Student: What is the target?

Tutor: An ankyrin-repeat domain protein from Spiruromorpha, possibly just one domain of it. The site is a mostly helical, largely hydrophobic surface toward its C-terminal end.

Student: The target sequence is: MSTASDTYLYEKQFLLSAERGDIGSVRKLLEFYKCTDAFNINCLDPLGRSALHIAVENENIELIELLLDHNIETGDAILYAIVEENVEAVEILLEHLEKIGKFNPEVSFAAFVACALLKSCRYLLCSDALPS

Our starting three-helix minibinder is: NPPINEEEMLREQRELKEEVKKARESGDEEAWEKLLEKIKEQMRKYNYKEKYIELIERVAARVRRRLRRRRQ

This is the structural model for those sequences.
Amino acid sequence: MSTASDTYLYEKQFLLSAERGDIGSVRKLLEFYKCTDAFNINCLDPLGRSALHIAVENENIELIELLLDHNIETGDAILYAIVEENVEAVEILLEHLEKIGKFNPEVSFAAFVACALLKSCRYLLCSDALPS
Amino acid sequence: NPPINEEEMLREQRELKEEVKKARESGDEEAWEKLLEKIKEQMRKYNYKEKYIELIERVAARVRRRLRRRRQ
């Protein structure tokens, strides 16, 4: 049914839809993948980013949740999220890893500490002596 | 390398997590710095990969710089 060039086109469309934040197109492609296994949902763009990395970088929480619901590989996405200072993404990724039974104390503890530091910074910067 | 007692490690981390919550709520920078050193020592005790310790240091350095700039 699908050839190698068809697979490439699906993967390109998948990553482009993720980049654009087009949830509807990503959902359709994920459902197509679920039914046919026609492309690799863990494919990487030319910069080495998966759809999940793209969603983290773009702060697109809805897309992150959609991809995780379809069991996209998380890889180093937690570390990527910490570097991007995307605390919400870190918390969602940690909850997902615990849910699927892939808890890793080393990553989880480092992420918890990093998030606590980042949250502390936001509080102190926002708690100016003058009311906001 | 010696075997890691995962149960003891997790217990120590739970205690450290509670200290982190208190330090965050207080906003006490000196308490934070002492706690960060304690955390890094615990991670080294259990042979965590250096990249995780370095990550925490990178984040801490960014936070310190932002706080210092605000005071100036």

How do they meet?

Tutor: Binder helices 1 and 2 cover the target's F109, F112 and L117, while helix 3 runs from L79 past E85 to L125. Residues numbered above 72 are always the target's, the rest the binder's. All structures and outcomes here are predicted by a model, and none is measured. Each variant is built on and compared with the best design so far, the template.

Student: What does Q13V+W32F+Y52I+R70N do?

Tutor: Computed binding goes down sharply, and no reliable pose emerges. In the template, W32 hydrogen-bonds to S120 and Y52 spans L79, E106, V107 and A110. Losing that bond and that broad ring may hurt, but the four mutations cannot be separated.

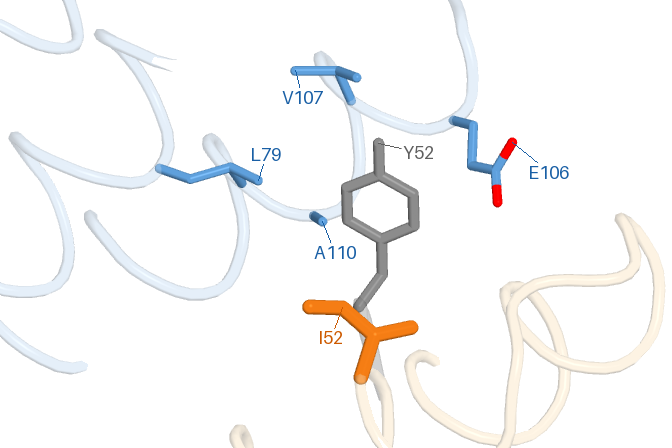
Y52I, overlaid on the earlier pose near L79, E106, V107 and A110, with the old side chain gray, the new orange and target residues blue. Throughout, dashed lines are the polar contacts of just the one model drawn; the description keeps to bonds found in a majority of the models.

Student: And R24I+L36A+I39L?

Tutor: It is far inferior by the score, again with an uncertain pose. R24 lay against K119 and S120, L36 against L117, and I39 against F109 and V113. Trimming L36 and reshaping I39 plausibly disturb the hydrophobic center.

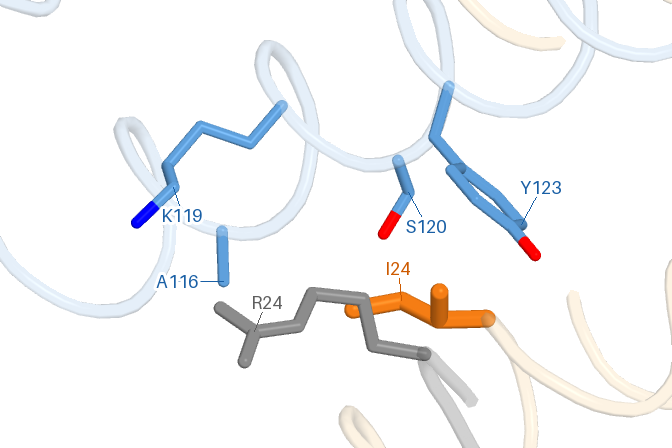
R24I beside A116, K119, S120 and Y123.

Student: What about R24A+V59T?

Tutor: Computed binding goes up, making this the template. R24 held a positive charge near the positive K119, whereas alanine only grazes A116 and S120. T59, similar in shape to valine, keeps L117 and L118 and adds A114. Relieved repulsion is a likely contribution, though neither mutation is tested alone.

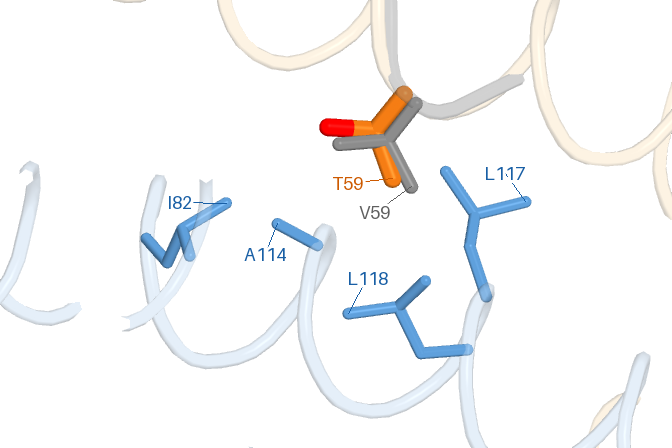
V59T among I82, A114, L117 and L118.

Student: How does V63A+R66T fare?

Tutor: Much worse by the score. V63 rested on L117 and C121, but alanine hardly reaches C121. T66 still touches C121 and L125 but cannot form arginine's salt bridge with E85. Both losses probably count.

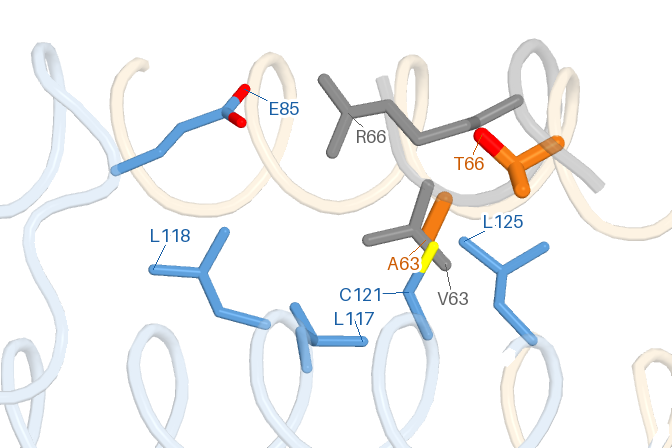
R66T and V63A near E85, L117, C121 and L125.

Student: And K17R+V63S+R66K+L67Y?

Tutor: Computed binding goes down. R17 keeps F109 and F112, and K66 preserves the E85 salt bridge. However, the small, polar S63 only brushes L117 and C121, and Y67 loses L125, so thinner hydrophobic packing is my inference.

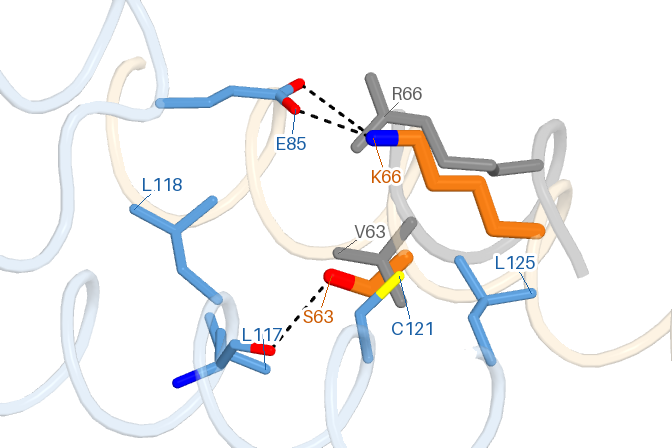
R66K and V63S near E85, L117, C121 and L125.

Student: What happens with D28S+E41A+L67V?

Tutor: There is a large drop in computed binding. Positions 28 and 41 have no lasting target contact before or after. L67 covered L124 and L125, while the shorter valine scarcely meets L124, suggesting that reach matters. The Q13 contact with F109 and the L36 contact with L117 also disappear.

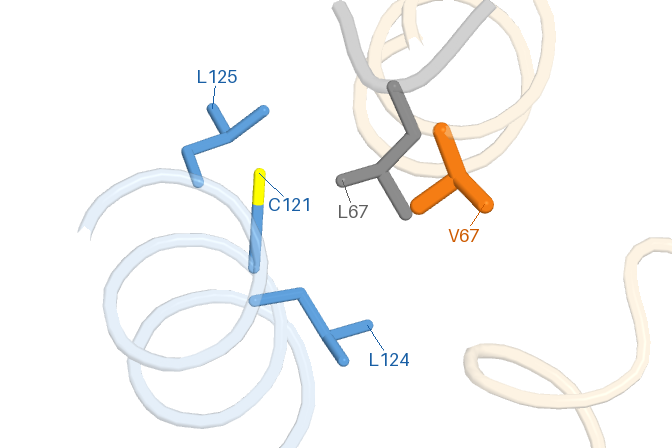
L67V beside C121, L124 and L125.

Student: What of L10A+A24L+R62H+V63I?

Tutor: It is far inferior by the score. A10 gives up a faint touch on P105, L24 adds contacts with K119 and Y123, and I63 keeps valine's partners. H62 replaces the E85 salt bridge with a hydrogen bond and loses arginine's bond to the I82 backbone. Weaker charge pairing may be responsible.

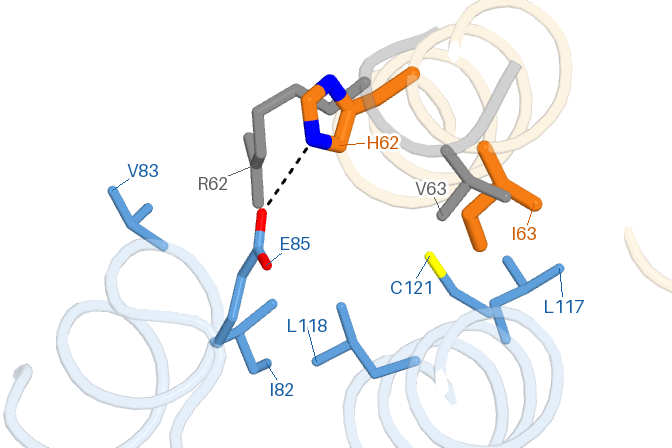
V63I and R62H near I82, E85, L117 and C121.

Student: And E6K+K21R+Q42H+I56V?

Tutor: This is superior by the score, so all four enter the template. H42 settles against F109, which glutamine only skimmed, perhaps because its ring suits an aromatic neighbor. V56 retains A110 and V113, R21 retains F112, and position 6 stays off the target. Q13 also gains a hydrogen bond to the P105 backbone. No single mutation can claim the gain.

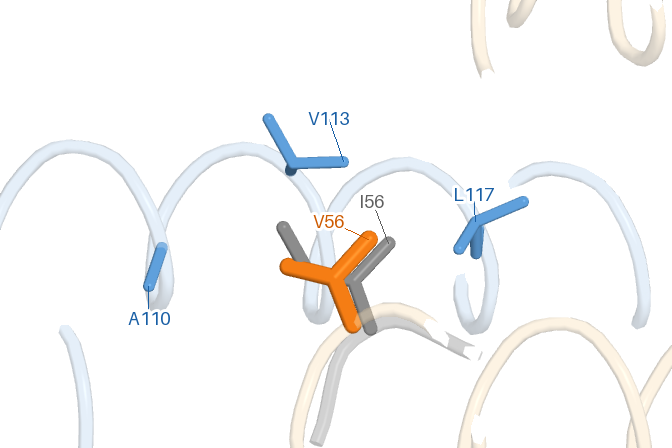
I56V beside A110, V113 and L117.

Student: What does V20L+L55F give?

Tutor: Computed binding goes down steeply. Both residues touch more: L20 extends from F112 to V113 and A116, and F55 adds V83, A110 and A114 to L79 and I82. Yet L10, L36 and L67 each lose a contact, as though the extra bulk props the surfaces apart.

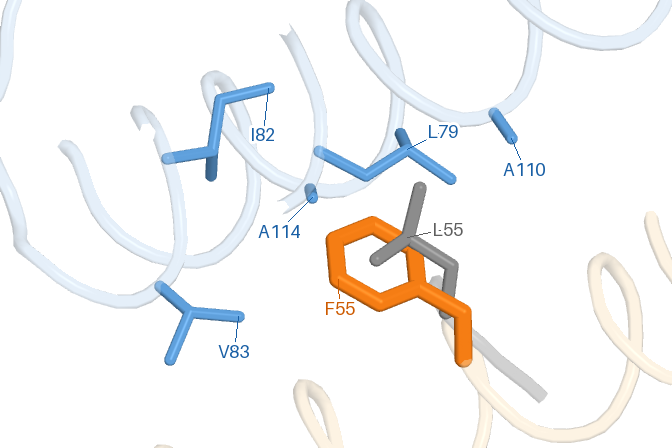
L55F among L79, I82, V83, A110 and A114.

Student: How about K49F+V56M+R62Y?

Tutor: By the score, it falls far below the template. The backbone hydrogen bond from position 49 to E106 vanishes, and M56 loses A110. Y62 hydrogen-bonds to E85 and reaches L118, but both the R62 and R66 salt bridges are gone. As with histidine, a neutral ring seems a poor substitute for arginine.

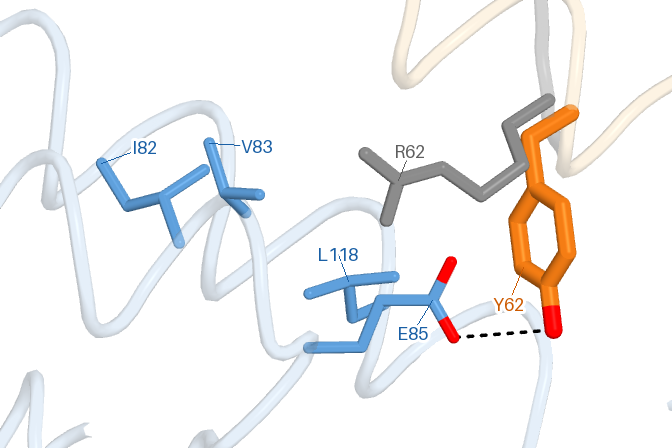
R62Y near I82, V83, E85 and L118.

Student: And A24R+H42F+L67R?

Tutor: Computed binding goes down. R24 brings back the like charge near K119. R67 trades hydrophobic contact with L124 and L125 for a hydrogen bond to S120, while F42 stays on F109 as histidine did. The two arginines are the likelier causes.

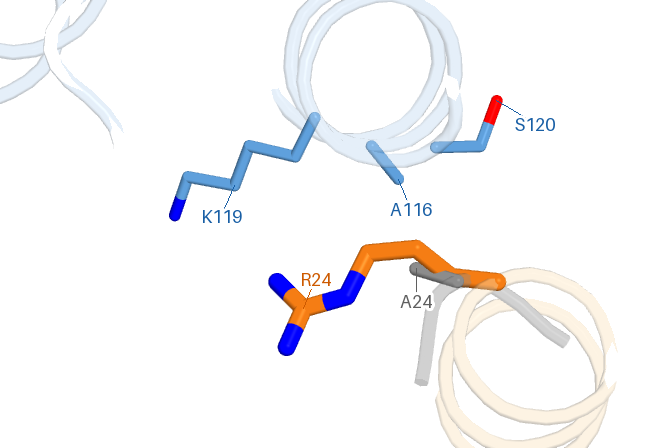
A24R beside A116, K119 and S120.

Student: What comes of Y48K+A60Y+R66Y?

Tutor: It is heavily inferior by the score, with no dependable pose. Y48 lay on E106 and F109, A60 just touched L117, and R66 paired with E85. Removing a ring and a salt bridge while enlarging a small residue could each contribute.

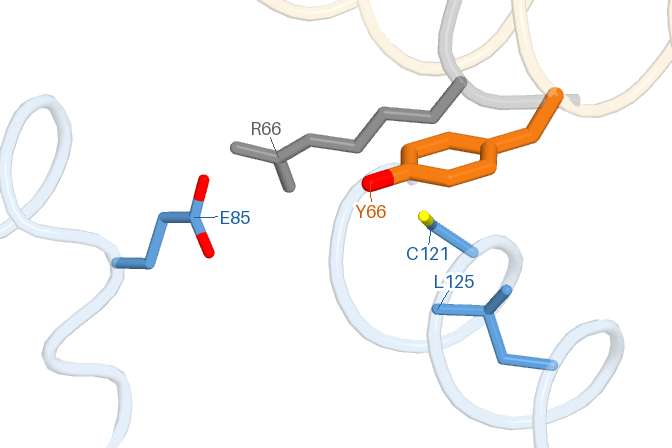
R66Y near E85, C121 and L125.

Student: What about E29Q+L55V+R58M?

Tutor: Computed binding goes up, and this becomes the template. R58 had no stable contact, whereas methionine's flexible, nonpolar chain lies on V83. V55 keeps I82 but releases L79, and position 29 remains off the target. R62 gains a bond to the V83 backbone and L67 reaches C121, although R70 loses a salt bridge with D128. Helix 3 may simply sit better.

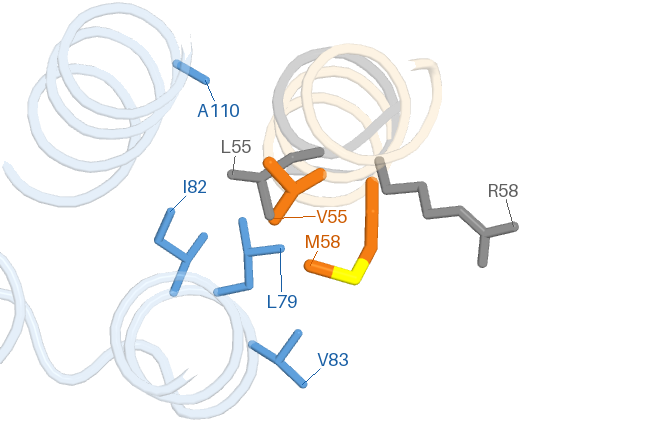
L55V and R58M near L79, I82, V83 and A110.

Student: And L16Y+L36I?

Tutor: Computed binding is essentially unchanged, so the template stays. Y16 touches F109 and I36 touches L117, just as the leucines did. Both positions appear to tolerate these swaps.

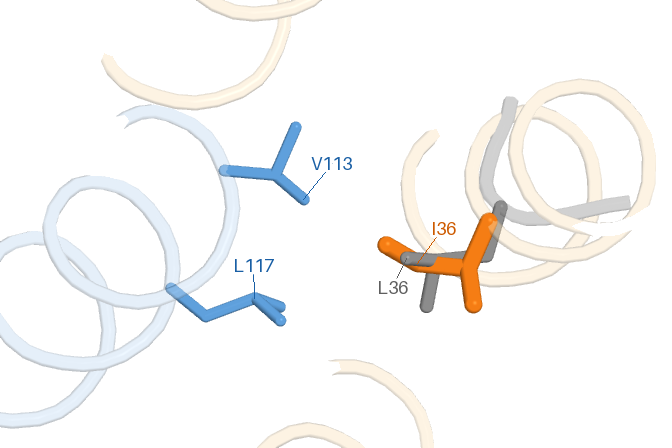
L36I beside V113 and L117.

Student: How does Y48K+M58W+A60F do?

Tutor: It is inferior by the score. K48 leaves E106 and F109, W58 stays on V83, and F60 leans more fully on L117. Meanwhile L36 loses L117, Y52 loses E106 and V56 loses V113. This pairing of K48 with a ring at 60 again fares poorly, so either could be at fault.

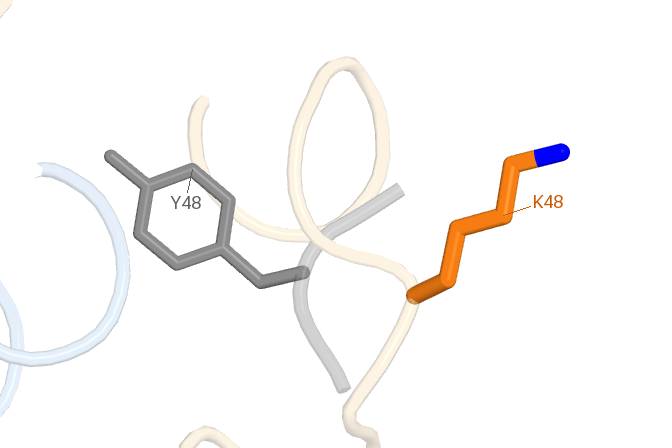
Y48K, with the old binder overlaid on the new pose and no target residue near enough to draw.

Student: And Q13L+K51I+V63F?

Tutor: Computed binding goes down. Leucine keeps F109 but cannot make glutamine's hydrogen bond to the P105 backbone, and I51 retains L79. F63 adds S120 and L124, while L67 loses C121. The missing bond or crowding around 63 might explain it.

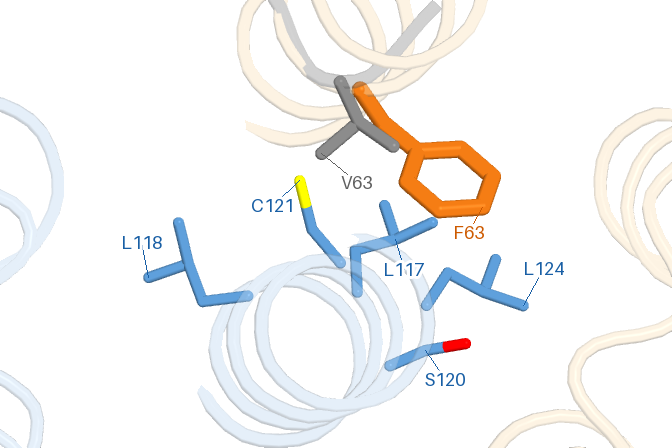
V63F among L117, L118, S120, C121 and L124.

Student: Which design is best overall?

Tutor: The one carrying E6K+K21R+R24A+E29Q+Q42H+L55V+I56V+R58M+V59T. It is far superior to the start by the score, and its interface is confidently predicted.

Its sequence is: NPPINKEEMLREQRELKEEVRKAAESGDQEAWEKLLEKIKEHMRKYNYKEKYIEVVEMTAARVRRRLRRRRQ

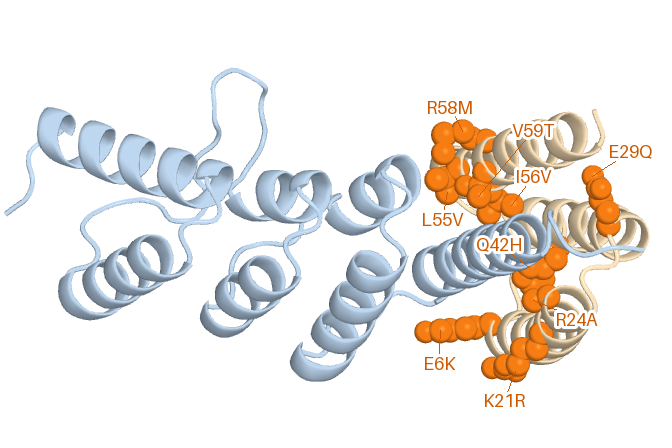
The final complex, with the target pale blue, the binder pale orange and side chains that differ from the start as orange spheres.

Student: So what does this target want from a binder?

Tutor: The predictions favor broad hydrophobic coverage with a few polar anchors, though grouped mutations make each preference an inference. The target's F109 is surrounded by the binder's L16, I39, H42, M43 and Y48, with Q13 also bonding to the P105 backbone. V20 covers F112, W32 and an aliphatic residue at 36 cover L117, and Y52 spans L79, E106 and V107.

Along helix 3, they favor compact side chains at 55, 56, 59 and 63, methionine against V83, leucine at 67 for L124 and L125, and positive charges at 62 and 66 facing E85. Position 24 does best small and uncharged.

They disfavor positive charge near K119, giving up the E85 salt bridges, shrinking 63 or 67, and large rings at 55, 60 or 63, where touching more of the target does not improve computed binding.